Fitting a minibinder to a wheat dirigent protein

A binder at this site on a dirigent protein from wheat (Triticum) faces a mixed surface. Aromatic and aliphatic side chains on the target's strands lie beside polar groups and exposed backbone. Covering greasy surface releases water favorably, but burying a polar group has a cost unless it finds a new partner.

Target sequence: MANFQITPRAAFVESNELNFRSLYLFHTPLGSNQNQSGIIDSNVTTGLGAAVVNNWPICDGPSPGATVVARAQGLHIYAGNWQNTFSITFEVERFKGSTLQVMGISVEEGEWAIVGGTGQFAMATGVIYKKFHEQRSEGNIIELTIHGFCPMVHR

Starting binder, 68 residues: SDFTDEQKLEMAKKMKKFVKKERKKNGGKVDLAKARSAFKAFASSLDVSSRAINRLFVNLMYMFDMSQ

Computed backbone of the complex, before any changes:
Amino acid sequence: MANFQITPRAAFVESNELNFRSLYLFHTPLGSNQNQSGIIDSNVTTGLGAAVVNNWPICDGPSPGATVVARAQGLHIYAGNWQNTFSITFEVERFKGSTLQVMGISVEEGEWAIVGGTGQFAMATGVIYKKFHEQRSEGNIIELTIHGFCPMVHR
Amino acid sequence: SDFTDEQKLEMAKKMKKFVKKERKKNGGKVDLAKARSAFKAFASSLDVSSRAINRLFVNLMYMFDMSQ
């Protein structure tokens, strides 16, 4: 027999605040280190339904020798704006295997929403701020600031 | 066949110029049908498949939107 119990909770829930700064996303759609690919070309004149896949490294610095600490992996679909939907999978030992789930739209200087998480970031919410860092011939580098909250996992 | 890395960079340069000009004319907007036609014209002398053309076009249009 199914049970649909809903229990009110206190207004204050203990949470961790995430403040991750000086992260650099390497957006490289061209060249030998290509990390983005078009997968669907829409046949409607508006471009509706065109799709791109990405696997962008997120590094602890903007130089080629910087350490990869996470990867943004997902899909971007044209729906009048480019809808962005991807996971950030952490590789740095402290958070290895934990994820943030991200949604947003492409705008010049914009934000991505954190709509969830897994592992150490379960039930995360928050925002990711994008800041242009450097233009290159093969792509660009975007500085990220991650500001979020997730409930403390009790035991 | 597919674009070489050098061809992709050349196509990106041509499309960047086109997109920049169109944005100035149209208040920051780019007509995707017009852009697709221009891209196909730029690629017309190259021995590349229609699939390669379509995939590169979509990738470049997203790239320009994210870079701005």

The binder's third helix makes most of the starting contacts, and every swap is made in the binder. All structures and outcomes here are model predictions, untested by experiment.

Does swapping tyrosine 62 to phenylalanine reduce the binder's affinity?

Result: No, predicted affinity rises sharply, and this becomes the best design so far. On the third helix, Phe62 keeps tyrosine's contacts with the target's Gln36, Val52, Trp56, His76 and Trp82, giving up the hydrogen bond to His76. In this largely nonpolar pocket, the hydroxyl may cost more to bury than its bond repays.

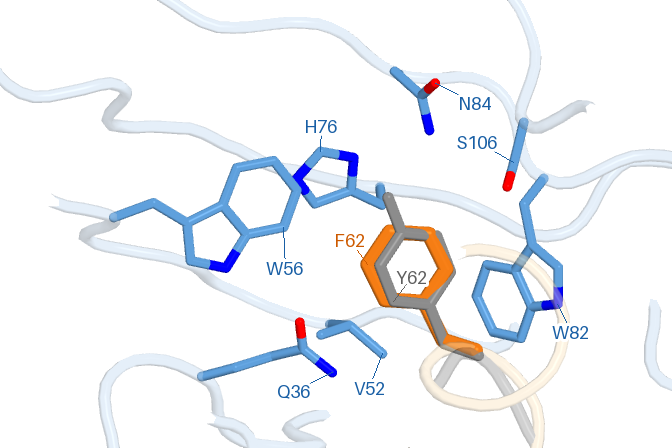
Tyrosine 62 to phenylalanine near the target's Trp56, His76 and Trp82, with the old side chain gray, the new one orange and target residues blue. Throughout, dashed lines are the polar contacts of just the one model drawn; some don't hold up in repeat predictions, and the text doesn't count them.

Does a design with phenylalanine 62 to valine outperform the best design so far?

Result: No, it is predicted to bind far worse. The model cannot place it reliably on the target. Valine is nonpolar too, but probably too short to fill the space the ring occupies.

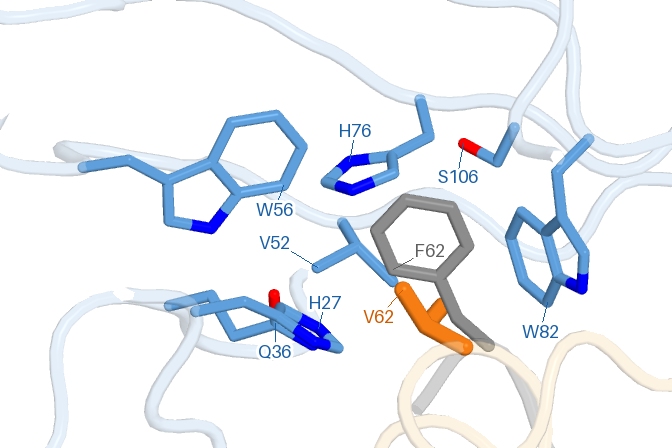
Phenylalanine 62 to valine, with the target's Val52, Trp56, His76 and Trp82.

Would a design with methionine 66 to asparagine outcompete the best design so far?

Result: No, it is expected to lose heavily. Met66, one turn beyond Phe62, lies against the target's His27, Trp56 and Trp112. With asparagine, no dependable binding position emerges. A short polar amide is presumably a poor cover for those rings.

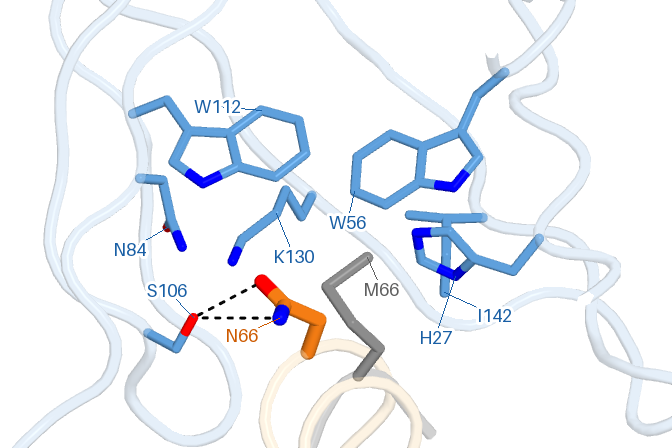
Methionine 66 to asparagine, with the target's His27, Trp56 and Trp112.

Is it worth swapping phenylalanine 39 to lysine, asparagine 59 to serine and aspartate 65 to glutamine?

Result: Probably not; predicted binding falls steeply. Lys39, on the second helix, gains a salt bridge to the target's Asp41, and Gln65 a hydrogen bond to its Trp82. Ser59 still bonds to the target's Gln36 but loses asparagine's bond to the Pro29 backbone. The new bonds evidently do not offset the losses, though no single swap can be blamed.

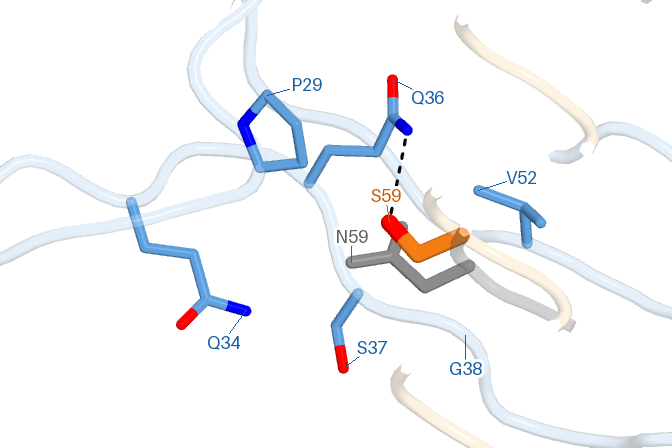
Asparagine 59 to serine, with the target's Pro29, Gln36 and Ser37.

True or false: swapping lysine 16 to asparagine, valine 58 to phenylalanine and phenylalanine 62 to methionine improves binding.

Result: False, predicted binding is far weaker. Position 16 stays marginal. Phe58 reaches the target's Tyr78 and Trp82 but leaves its Asp41, which also loses the binder's Arg36 and Asn54. Met62 remains in the pocket without touching the target's Gln36. Added bulk at 58 or the missing ring at 62 could be responsible.

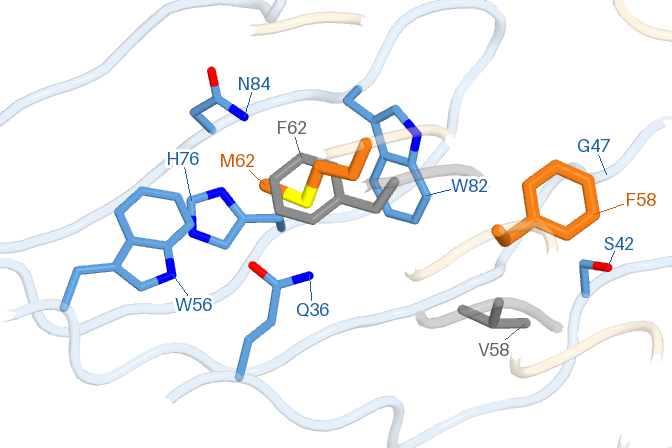
Phenylalanine 62 to methionine and valine 58 to phenylalanine, with the target's Gly47, Trp56 and Trp82.

Would you keep or drop valine 58 to threonine?

Result: Drop it; predicted binding suffers. Val58 rests against the target's Asp41 and Ala50, whereas Thr58 only grazes Ala50 and its neighbors. Trading a methyl for a hydroxyl seems to loosen the fit in this version of the binder.

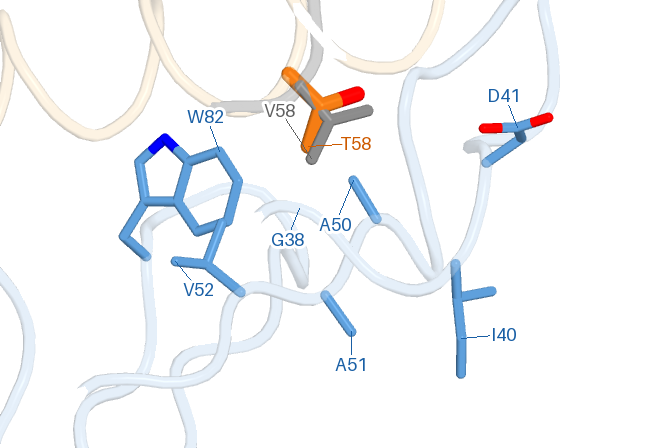
Valine 58 to threonine, with the target's Asp41, Ala50 and Val52.

Does swapping leucine 60 to methionine reduce affinity?

Result: Yes, computed affinity decreases. Both side chains meet the target's Leu30, but the binder's Asp65 loses contact with the target's Trp82, and Met66 with its His27. Other contacts appear, so the cause is unclear; the more flexible methionine may seat the helix differently.

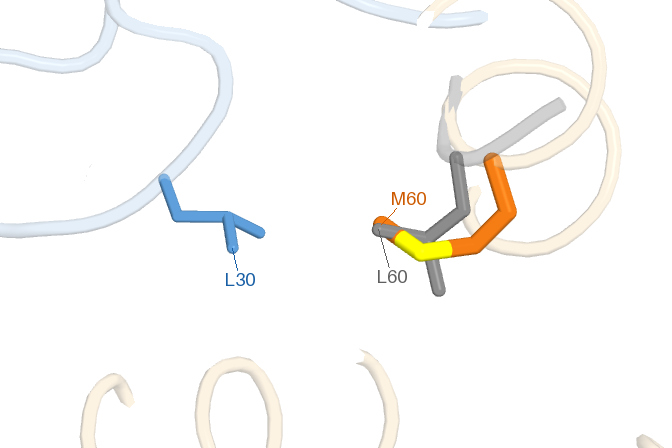
Leucine 60 to methionine, beside the target's Leu30.

Does a design with leucine 9 to phenylalanine, arginine 55 to glutamate and leucine 56 to arginine outperform the best design so far?

Result: No, it falls far behind in predicted binding. Originally Leu9 touches the target's Leu30, Leu56 brushes it, and Arg55 lies over the target's Gly38. The variant has no trustworthy modelled position. Extra bulk and charge near Leu30 may contribute, but the effects cannot be separated.

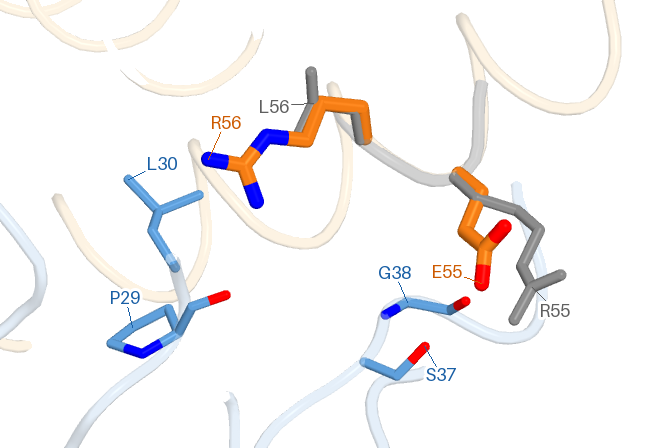
Arginine 55 to glutamate and leucine 56 to arginine near the target's Leu30 and Gly38, with the variant laid onto the earlier design's pose.

Would a design with lysine 8 to alanine, arginine 55 to tyrosine and phenylalanine 62 to tyrosine outcompete the best design so far?

Result: No, it is predicted to lose. Position 8 contributes little either way, and Tyr55 adds a hydrogen bond to the backbone of the target's Ile39. Tyr62 now bonds to the target's Ser106, while Met66 loses contact with its Trp56 and Trp112. This fits the earlier preference for phenylalanine without isolating it.

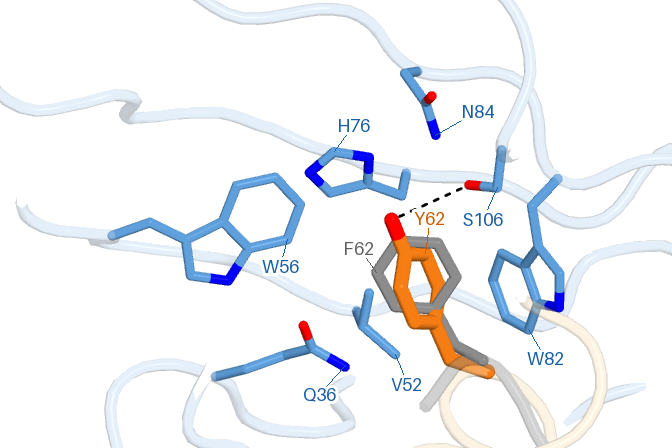
Phenylalanine 62 to tyrosine, with the target's Trp56, His76 and Ser106.

Is it worth swapping arginine 36 to lysine, asparagine 54 to serine and asparagine 59 to serine?

Result: Probably not; binding is predicted to fall. Lys36 preserves the salt bridge to the target's Asp41, and Ser54 adds a hydrogen bond to it. Ser59, however, loses asparagine's bonds to the target's Pro29 and Gln36. Its shorter reach is a plausible cause.

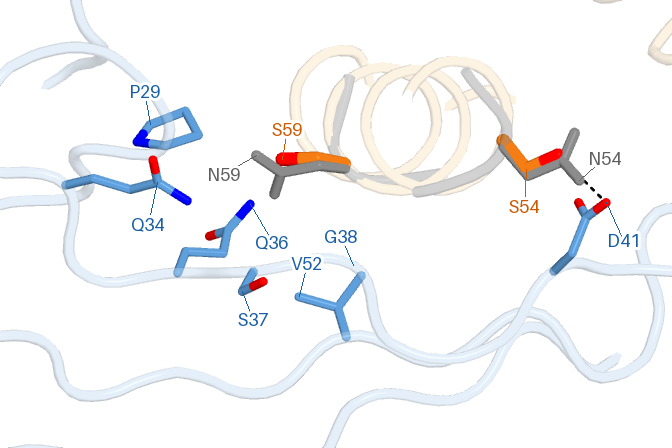
Asparagines 59 and 54 to serine, with the target's Pro29, Gln36 and Asp41.

True or false: swapping leucine 32 to methionine, alanine 33 to valine and valine 58 to threonine improves binding.

Result: True, predicted binding improves, and all three swaps join Phe62 in the best design so far. On the second helix, Met32 keeps leucine's contact with the target's Tyr78 and adds Gly47, while Val33 skims the target's loop from Val44 to Gly47. Thr58 sits against the target's Gly38 and Ala50, and the binder's Arg36 gives up its salt bridge. Since Thr58 alone was unfavorable, the gain presumably needs one or both second-helix swaps.

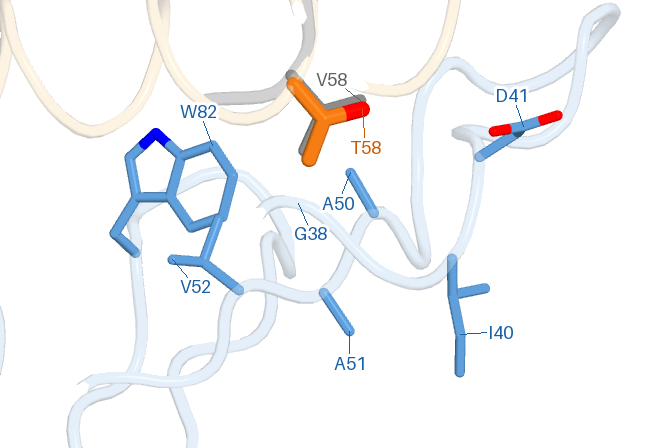
Valine 58 to threonine, with the target's Gly38, Asp41 and Ala50.

Would you keep or drop a design with phenylalanine 57 to tyrosine, asparagine 59 to tryptophan and aspartate 65 to alanine?

Result: Drop it; predicted binding suffers badly. No reliable complex emerges. Phe57 had little target contact, but the other swaps remove Asn59's bonds to the target's Pro29 and Gln36 and shorten the side chain resting on its Trp82. Tryptophan may also be too bulky for position 59.

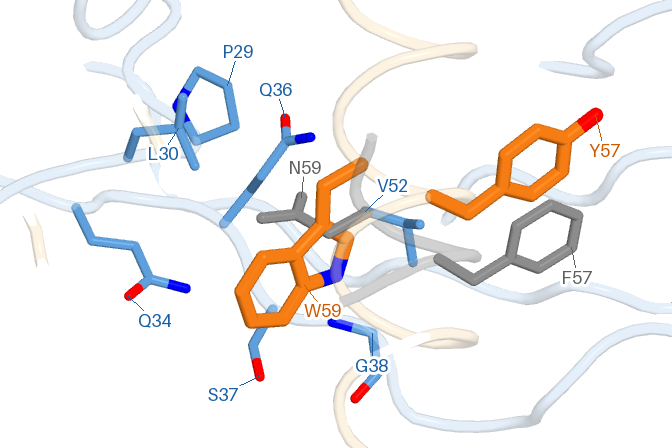
Asparagine 59 to tryptophan and phenylalanine 57 to tyrosine, with the target's Pro29, Gln36 and Gly38.

Does swapping serine 67 to phenylalanine reduce affinity?

Result: Yes, predicted affinity drops sharply. Ser67, at the end of the third helix, hardly meets the target, whereas Phe67 lies against its His27, Asn140 and Ile142. These added contacts do not explain the loss.

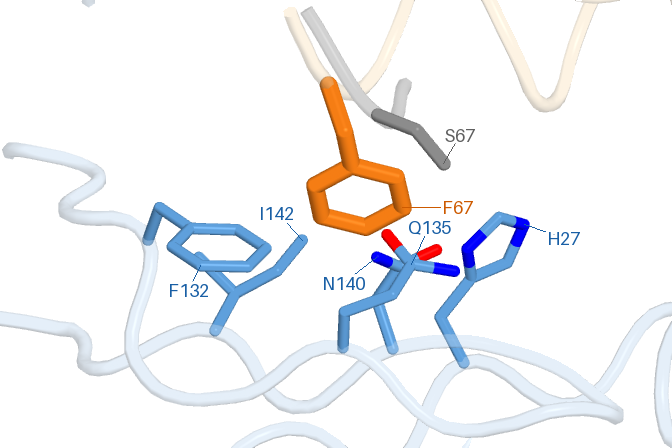
Serine 67 to phenylalanine, with the target's His27, Asn140 and Ile142.

Does a design with alanine 12 to phenylalanine outperform the best design so far?

Result: No, it is predicted to bind much less well. On the first helix, Ala12 only brushes the target's Leu30. Phe12 makes firmer contact, but the binder's Met63 loses its own hold on Leu30, suggesting that the ring crowds out a useful neighbor.

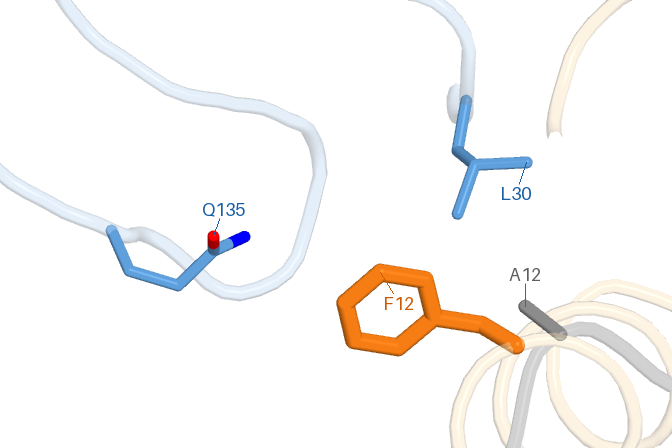
Alanine 12 to phenylalanine, with the target's Leu30 and Gln135.

Would a design with phenylalanine 57 to tryptophan, asparagine 59 to alanine and phenylalanine 62 to arginine outcompete the best design so far?

Result: No, it is expected to lose. Neither Trp57 nor Ala59 keeps a consistent target contact. Arg62 hydrogen-bonds to the target's His76 and Ser106 but loses the ring's contacts with Gln36 and Trp56. A charge in the pocket and the missing Asn59 bonds may both cost something.

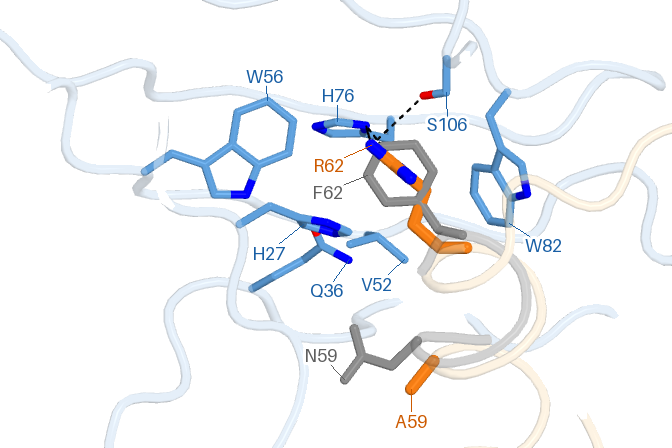
Phenylalanine 62 to arginine and asparagine 59 to alanine, with the target's Gln36, Trp56, His76 and Ser106.

Is it worth swapping asparagine 54 to tryptophan, leucine 56 to asparagine and methionine 66 to threonine?

Result: Probably not; a large loss of binding is predicted. Trp54 spreads over the target's Ile39 to Asp41 but lacks asparagine's hydrogen bond to Asp41. The binder's positions 56 and 60 lose touch with the target's Leu30. Thr66 keeps none of methionine's contacts, again suggesting that short polar side chains suit this position poorly.

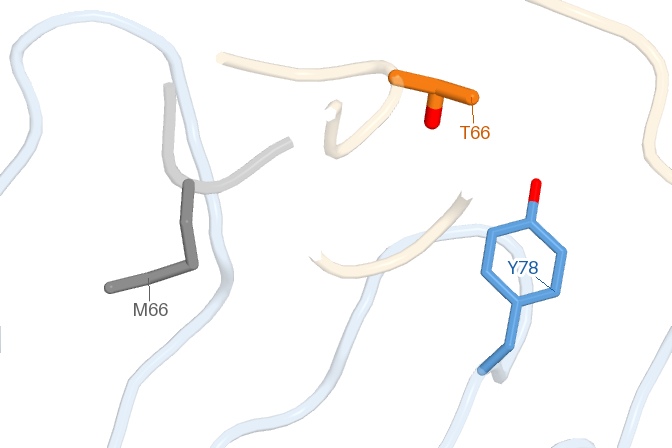
Methionine 66 to threonine and the target's Tyr78, with the old binder laid onto the new pose.

True or false: swapping leucine 9 to tyrosine, leucine 60 to arginine and phenylalanine 62 to histidine improves binding.

Result: False, predicted binding is far poorer. The model finds no convincing placement. Leu9 lay near the target's Leu30, Leu60 against it, and Phe62 in the pocket. All three become more polar, which probably suits these greasy surfaces badly.

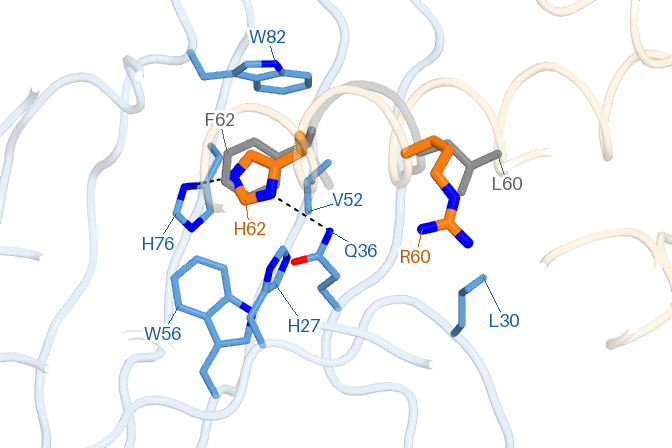
Phenylalanine 62 to histidine and leucine 60 to arginine, with the target's Leu30, Trp56 and Trp82.

Would you keep or drop asparagine 59 to arginine?

Result: Drop it; predicted binding declines steeply. Arg59 touches the target's Pro29 and bonds to its Gln34, but loses the hydrogen bonds to the Pro29 backbone and Gln36. Asparagine's compact amide appears better spaced to bridge those two partners.

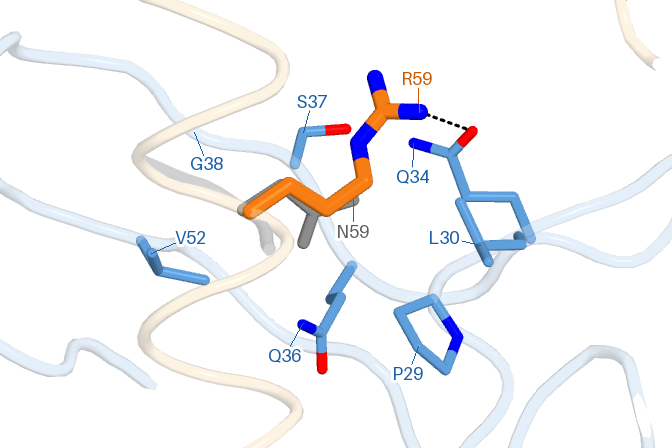
Asparagine 59 to arginine, with the target's Pro29, Gln34 and Gln36.

The best design overall carries leucine 32 to methionine, alanine 33 to valine, valine 58 to threonine and tyrosine 62 to phenylalanine. Its interface is modelled with confidence, and it is predicted to bind far better than the starting binder.

Final sequence: SDFTDEQKLEMAKKMKKFVKKERKKNGGKVDMVKARSAFKAFASSLDVSSRAINRLFTNLMFMFDMSQ

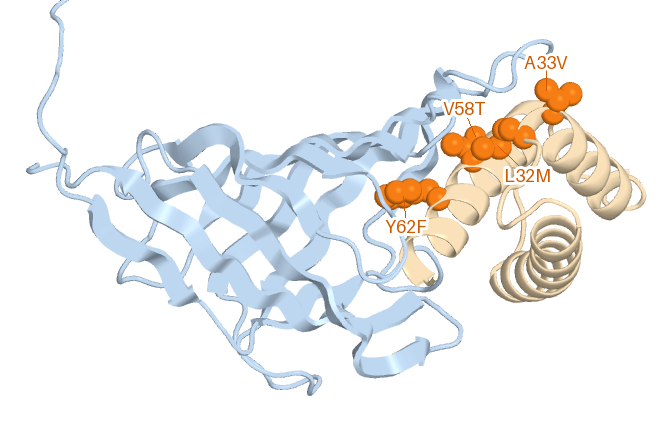
The whole final complex, with the target pale blue, the binder pale orange and side chains that differ from the start as orange spheres.

For this target, the predictions favor an interface carried by the binder's third helix. They favor phenylalanine at 62, among the target's Val52, Trp56, His76 and Trp82, and a long nonpolar methionine at 66, against its His27, Trp56 and Trp112. Asparagine suits 59, bonding to the target's Pro29 backbone and Gln36, while the binder's Leu60 and Met63 cover the target's Leu30. Met32 and Val33 are favored as a set with Thr58, which is unfavorable alone.

The predictions disfavor a small or polar side chain at 62, a short polar one at 66, arginine at 59 and phenylalanine at 12 or 67. Extra hydrogen bonds and salt bridges do not appear to make up for disturbing these central contacts.